The target is the curli assembly protein CsgC from Hymenobacter: MHTALLFLVGWAALLGASQAASGPPCRVWLQATPRGNMLELVGNCSSLTGAAGHYRYEMSLERQASGGRSTSQQGGEFDLAAGQSVVLSSTQVNIDGQATYVGHLRIFDAHNVLLAQDSVRHTPDNK

The starting design is a 77-residue minibinder: MSERRLRIEFEFLGDRLIQARVYPEDGEPIRPSQELKNELSRRVFEAAARRGLYVDQLDIRFDGDYIYLYAEVERIQ

The predicted pose of the binder on its target:
Amino acid sequence: MHTALLFLVGWAALLGASQAASGPPCRVWLQATPRGNMLELVGNCSSLTGAAGHYRYEMSLERQASGGRSTSQQGGEFDLAAGQSVVLSSTQVNIDGQATYVGHLRIFDAHNVLLAQDSVRHTPDNK
Amino acid sequence: MSERRLRIEFEFLGDRLIQARVYPEDGEPIRPSQELKNELSRRVFEAAARRGLYVDQLDIRFDGDYIYLYAEVERIQ
């Protein structure tokens, strides 16, 4: 009647080890830059690993103004070498002093797991 | 140092949309850079202006080995 305890210890050790190595393989950031009468949003990604990877990105810019709301959405696949930095896509839109702008950038692996993200917000200084 | 040559094939869809695909003429892969984005932007604005169109939005998208340009435009009145 003393037979089941050793089996359970083995499984717990395996599960504990598999949970210890979680971190993003890349750093992402958005850069929002006024250029004349337009706002330019640029997506960036830098490798944090010593290994090459293949990724998918989604980038969006929401513009909300008194006349309505508009959204730009872009995406694609890219390769990222060890230690590499890449510039992804960009969006330029007319600046409206009464508009709110919200940008998002998300990076996924080949299994559509979210690996990293960033967001940026630009609002008028009305208050 | 020789200048990089790019072929841009524009498609004008009425007075509302400009689409383009970008190809290197020298066979070298196109690498994203701010300098390239500035040049592509200039060419889109010039192409729009030649047709009396104002650019409301310009997207430059990299997807694998391809660069796509997409611009929402309107007629100058």

The site is a surface of β-strands. The binder's third strand pairs with the target through backbone hydrogen bonds at target Ser90 and Gln92, and its side chains reach across to target Ser72 through Glu77. The binder's first helix lies over target Met38, Ser90 and Gln92. All structures and binding effects here are computed, not measured, and may be mistaken. Each round applies its swaps to the incumbent, the best design so far.

## Round 1: F45H and V55S

Binder Phe45, on the first helix, rests against target Met38, while Val55 on the third strand grazes target Met38 and Asn94. With histidine and serine in their places, predicted binding is greatly reduced. No reliable pose emerges. Losing two hydrophobic side chains may weaken the interface, the binder's own packing, or both.

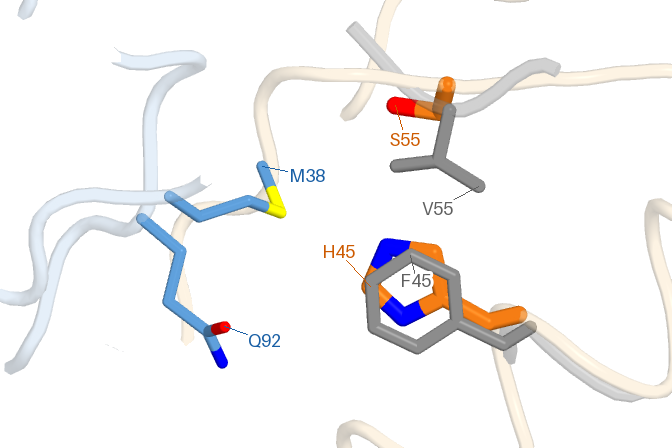
F45H and V55S overlaid on the earlier pose near target Met38 and Gln92, with old side chains gray, new ones orange and target residues blue. The close-ups each come from a single predicted structure, whose polar contacts are dashed; the text follows the consensus of the predictions, so the two can differ.

## Round 2: P32A and Q34R

Pro32, in a binder loop, lies against target Val87, and Gln34 on the helix skims target Arg35, Glu40 and Val42. The swaps leave predicted binding essentially unchanged. Ala32 just reaches Val87 and Arg34 finds no lasting partner, suggesting that the original contacts contribute little.

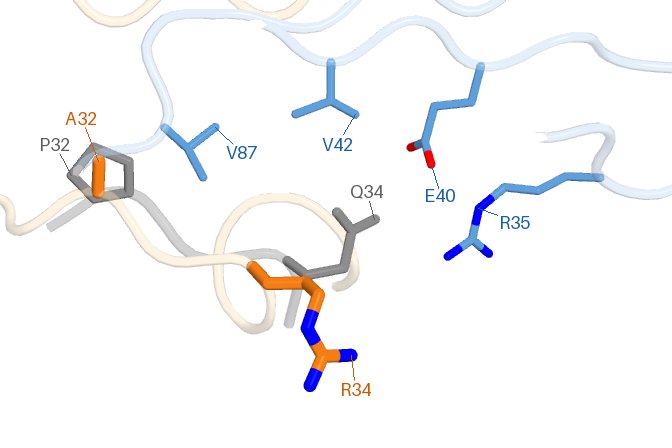
P32A and Q34R beside target Arg35, Glu40, Val42 and Val87.

## Round 3: P32A and Q57L

Alanine again replaces the proline beside target Val87, while leucine replaces Gln57, which hydrogen-bonds to target Ser72 and touches Thr91 and Val93. Predicted binding is reduced. Ala32 disengages, and Leu57 settles against target Ser70, Thr71, Ser72 and Val93 in a shifted pose. Despite gains elsewhere, binder Lys37 and Ile60 lose their hold on target Ser90, so disturbed strand pairing may be the cost.

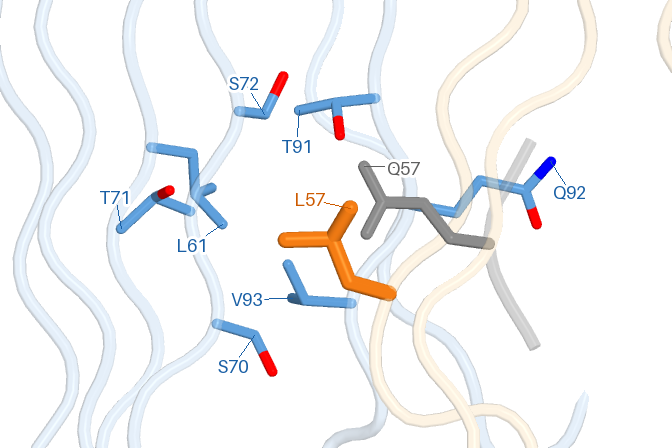
Q57L among target Ser70, Thr71, Ser72, Thr91 and Val93.

## Round 4: Y54F and D56I

At the start of the third strand, Tyr54 hydrogen-bonds to target Asn37 and Asn94, and Asp56 bonds to Asn94 through its backbone. This pair of swaps reduces predicted binding. Ile56 keeps a backbone bond, but Phe54 only brushes Asn94, and binder Gln57 leaves target Thr91. The missing tyrosine hydroxyl is a plausible cause, though neither swap is tested alone.

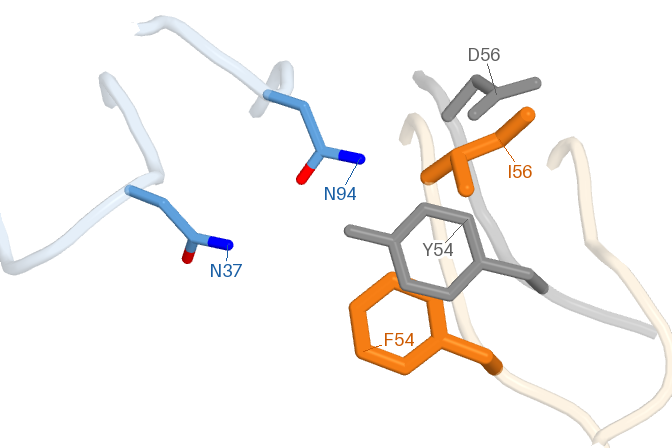
Y54F and D56I next to target Asn37 and Asn94.

## Round 5: I60T and F62S

Binder Ile60 pairs with the backbone of target Ser90, while Phe62 leans on target Leu88 and bonds through its backbone to target Tyr57. With smaller, polar replacements, predicted binding is sharply reduced. Thr60 preserves the pairing, but Ser62 makes no stable contact and binder Lys37 parts from Ser90. This stretch probably needs nonpolar side chains to stay seated.

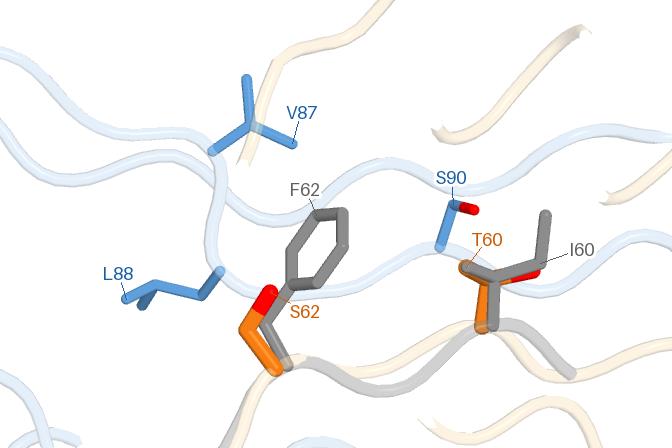
I60T and F62S near target Val87, Leu88 and Ser90.

## Round 6: I60S and F62S

Serine now replaces both Ile60, the partner of target Ser90, and Phe62, the neighbor of target Leu88. Predicted binding is again greatly reduced, this time without a dependable pose. Serine favors strands less than threonine does and offers less nonpolar surface, which may loosen the segment further.

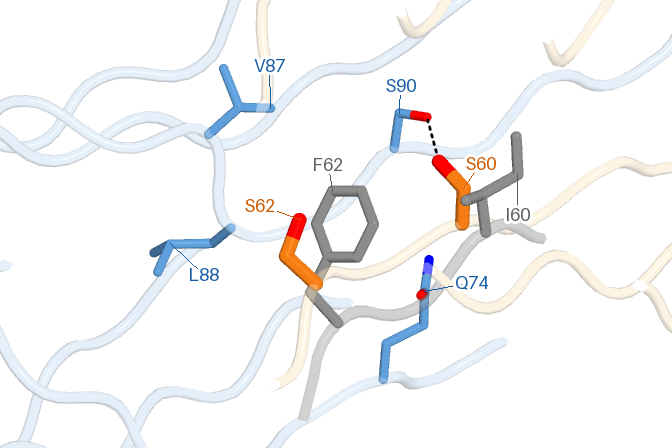
I60S and F62S with target Gln74, Val87, Leu88 and Ser90.

## Round 7: Y54L and Q57H

Both outgoing residues form hydrogen bonds, Tyr54 with target Asn37 and Asn94, and Gln57 with target Ser72. The result is a large reduction in predicted binding. Leu54 loses touch with the target, while His57 stays against target Thr91 and Val93 without the Ser72 bond. Giving up polar contacts at both positions likely contributes.

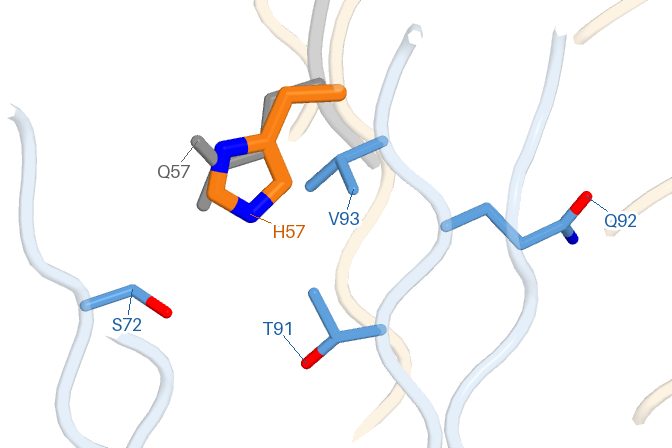
Q57H beside target Ser72, Thr91, Gln92 and Val93.

## Round 8: L58K and F62Y

Leu58, whose backbone pairs with target Gln92, becomes lysine, and Phe62 gains a hydroxyl on the ring that meets target Leu88. Predicted binding is severely reduced, and the binder cannot be placed with confidence. Burying a charge or a hydroxyl could be costly, but their effects cannot be separated.

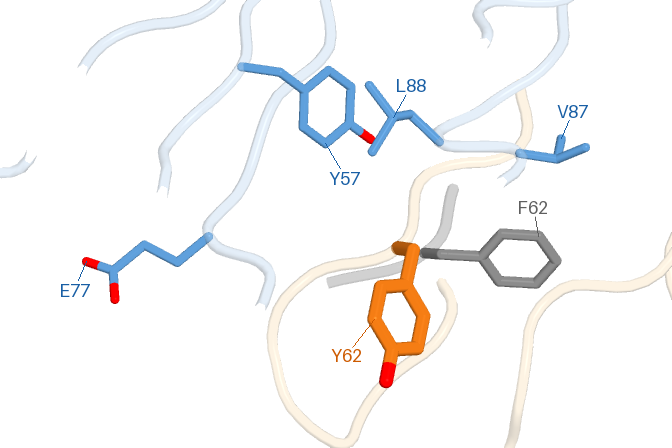
F62Y near target Tyr57, Glu77, Val87 and Leu88.

## Round 9: Q34I and D59G

Binder Gln34 lightly contacts target Arg35, Glu40 and Val42, whereas Asp59 lies against target Gln74 and hydrogen-bonds to Thr91. Isoleucine and glycine leave predicted binding greatly reduced, with no trustworthy pose. Glycine is a reasonable suspect, since it removes a bonding side chain and makes the middle of the strand flexible.

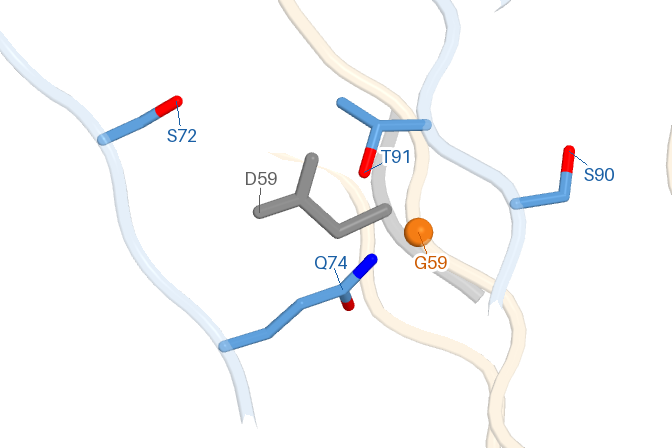
D59G facing target Ser72, Gln74, Ser90 and Thr91.

## Round 10: D59F and F62Y

Phenylalanine takes the place of Asp59 by target Gln74 and Thr91, and tyrosine that of Phe62 by target Leu88. Predicted binding is strongly reduced. The pose is uncertain, but a bulky ring at 59 may fit its polar surroundings poorly, and Tyr62 may add a penalty.

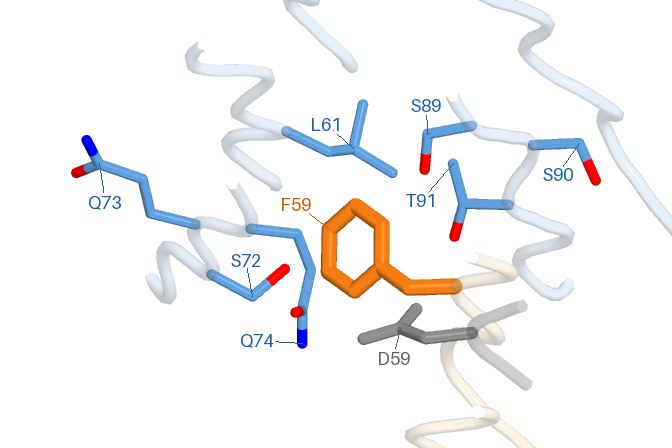
D59F among target Ser72, Gln74, Ser89 and Thr91.

## Round 11: D56N and D63A

Two binder aspartates change: Asp56, backbone-bonded to target Asn94, and Asp63, which touches target Gly76 and bonds to the backbone of Glu77. Predicted binding is about the same, and the starting design remains the incumbent. Asn56 bonds to Asn94 through both backbone and side chain, while Ala63 falls out of contact. Gains, including binder Leu58 meeting the side of target Gln92, may offset that loss.

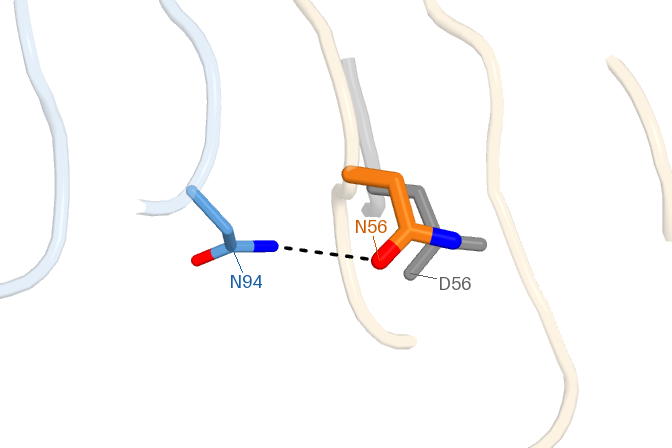
D56N beside target Asn94.

## Round 12: Q34R and R61Q

Gln34 sits at the fringe of target Arg35, Glu40 and Val42, while Arg61 rests on target Gln74 and bonds to the backbone of Gly75. Predicted binding is improved, and both swaps enter the incumbent. Gln61 keeps those contacts and also nestles against Gly75; Arg34 only grazes target Val42, Asn44 and Val87. The shorter, neutral glutamine may fit better, although the gain belongs to the pair.

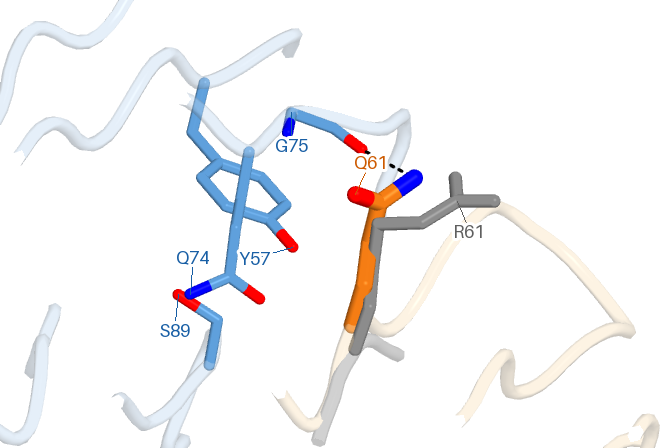
R61Q with target Tyr57, Gln74, Gly75 and Ser89.

## Round 13: Q61E and F62V

Glutamate replaces Gln61 over target Gln74 and Gly75, and valine replaces Phe62 at target Leu88. With predicted binding effectively unchanged, neither swap is kept. Glu61 retains the Gly75 bond, and the Val62 backbone bonds to target Tyr57 and Ser89. A nonpolar, strand-favoring residue can apparently stand in for the aromatic ring.

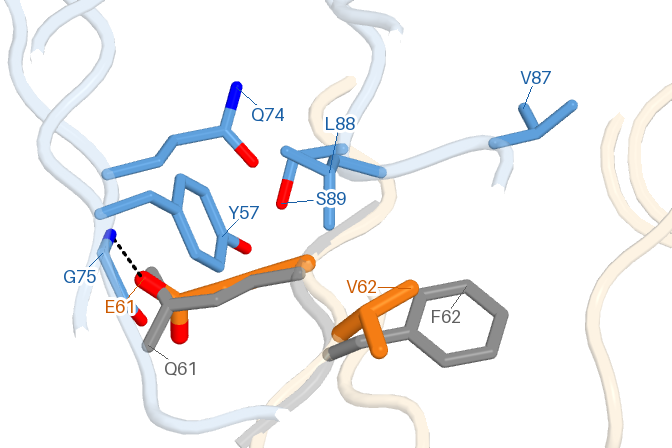
Q61E and F62V near target Tyr57, Gln74, Gly75, Leu88 and Ser89.

## Round 14: Q57L and I67V

Gln57, bonded to target Ser72, again becomes leucine, now alongside a trim of fourth-strand Ile67, which has no regular target contact. Predicted binding is improved, making this the incumbent. Leu57 lies on target Thr91 and Val93, and Val67 stays off the interface. Binder Asp59 picks up a bond to Ser72, and the Gln61 backbone one to target Gln74. The contrast with round 3 suggests that leucine's effect depends on the surrounding sequence.

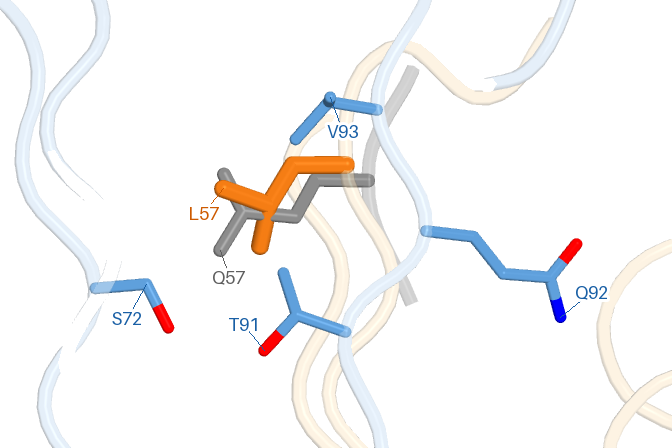
Q57L with target Ser72, Thr91, Gln92 and Val93.

## Round 15: K37I and D59N

In the incumbent, helix residue Lys37 forms a salt bridge with target Glu40 and touches Val42 and Ser90; Asp59 bonds to target Ser72, Gln74 and Thr91. Removing both charges improves predicted binding, and the swaps carry forward. Ile37 rests on Ser90, while Asn59 keeps the Gln74 and Thr91 bonds. Binder Arg34 takes over the salt bridge, which may compensate for the lysine. Yet it also approaches the like-charged target Arg35, and binder Leu57 and Phe62 lose packing, so the contacts explain the gain only partly.

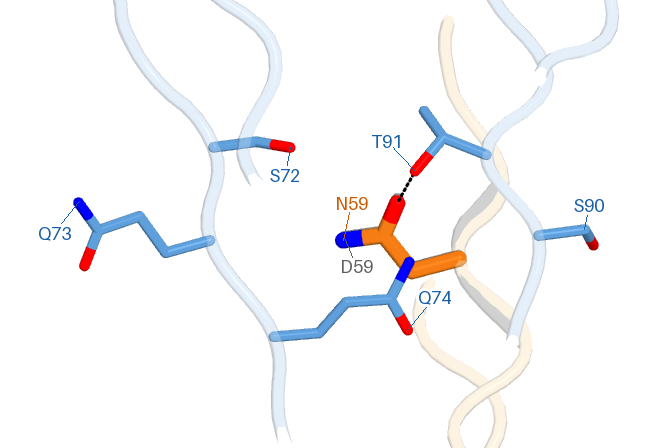
D59N beside target Ser72, Gln74 and Thr91.

## Round 16: Y54R and V73L

Binder Tyr54 by now only skims target Asn94, and Val73 on the fourth strand has no persistent target contact. Predicted binding is roughly unchanged, so the incumbent stands. Leu73 remains off the interface, and Arg54 forms a salt bridge with target Asp96, perhaps too exposed to water to add much.

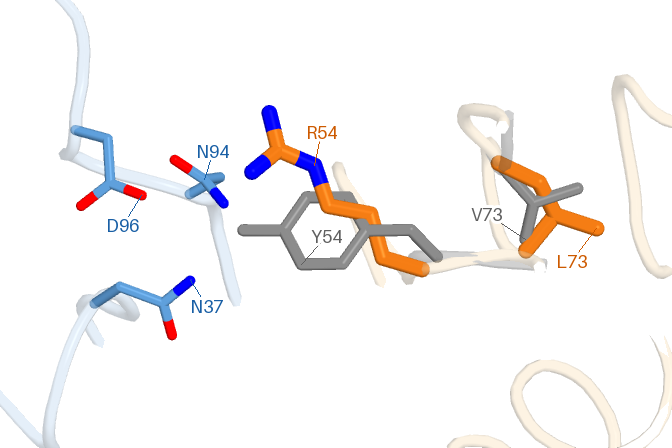
Y54R and V73L, shown with target Asn37, Asn94 and Asp96.

## Round 17: S33N and F62D

Loop residue Ser33 brushes target Val87, while Phe62 now lies against target Ser89 and bonds to target Tyr57. Predicted binding is reduced, and the swaps are dropped. Asn33 still brushes Val87, but Asp62 only grazes target Leu88, and binder Asn59 and Gln61 lose bonds to target Gln74 and Gly75, respectively. A charge at 62 seems to unsettle the neighboring stretch of strand.

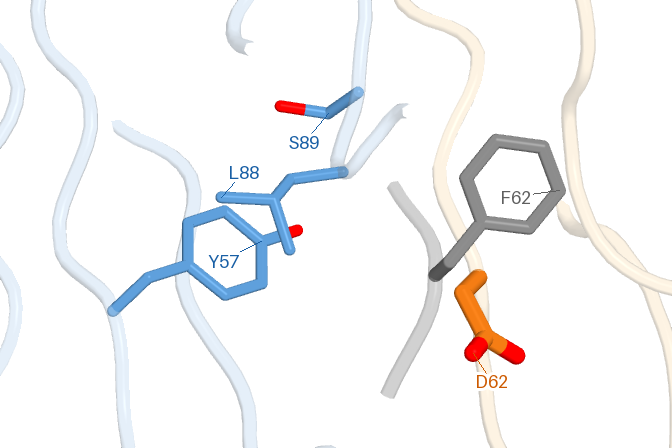
F62D near target Tyr57, Leu88 and Ser89.

## What the predictions favor

The best design is that of round 15, carrying Q34R, K37I, Q57L, D59N, R61Q and I67V. Its modelled interface is confident, and predicted binding is greatly improved over the start.

Its sequence is: MSERRLRIEFEFLGDRLIQARVYPEDGEPIRPSRELINELSRRVFEAAARRGLYVDLLNIQFDGDYVYLYAEVERIQ

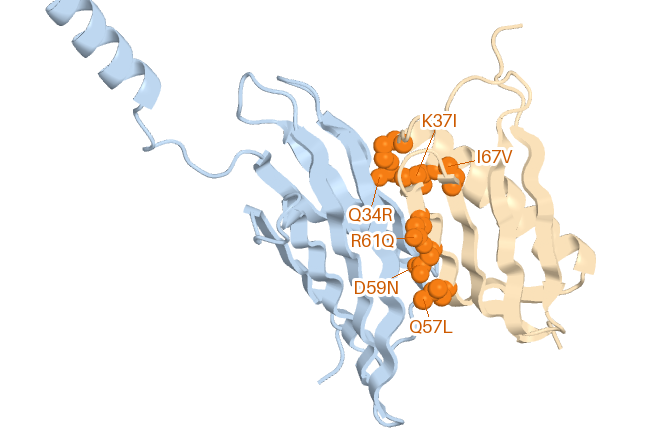
The final complex, with the target pale blue, the binder pale orange and side chains that differ from the start as orange spheres.

The predictions favor a binder that extends the target's sheet. The backbones of binder residues 56, 58, 60 and 64 pair with target Asn94, Gln92, Ser90 and Glu77, respectively. Along this strand, the favored pattern alternates nonpolar and polar side chains: leucine at 58, asparagine or aspartate at 59 for target Gln74 and Thr91, isoleucine at 60, glutamine or glutamate at 61 for target Gly75, and phenylalanine or valine at 62. On the helix, the best design sets Arg34 against target Glu40, Ile37 against target Ser90, and Ser41 and Phe45 against target Gln92. Positions 54 and 57 appear to depend on context.

Because every swap comes paired, warnings about single positions remain inferences. The predictions argue against polar or charged residues at 58, 60 and 62, against glycine or a bulky ring at 59, and against making 45 and 55 polar together.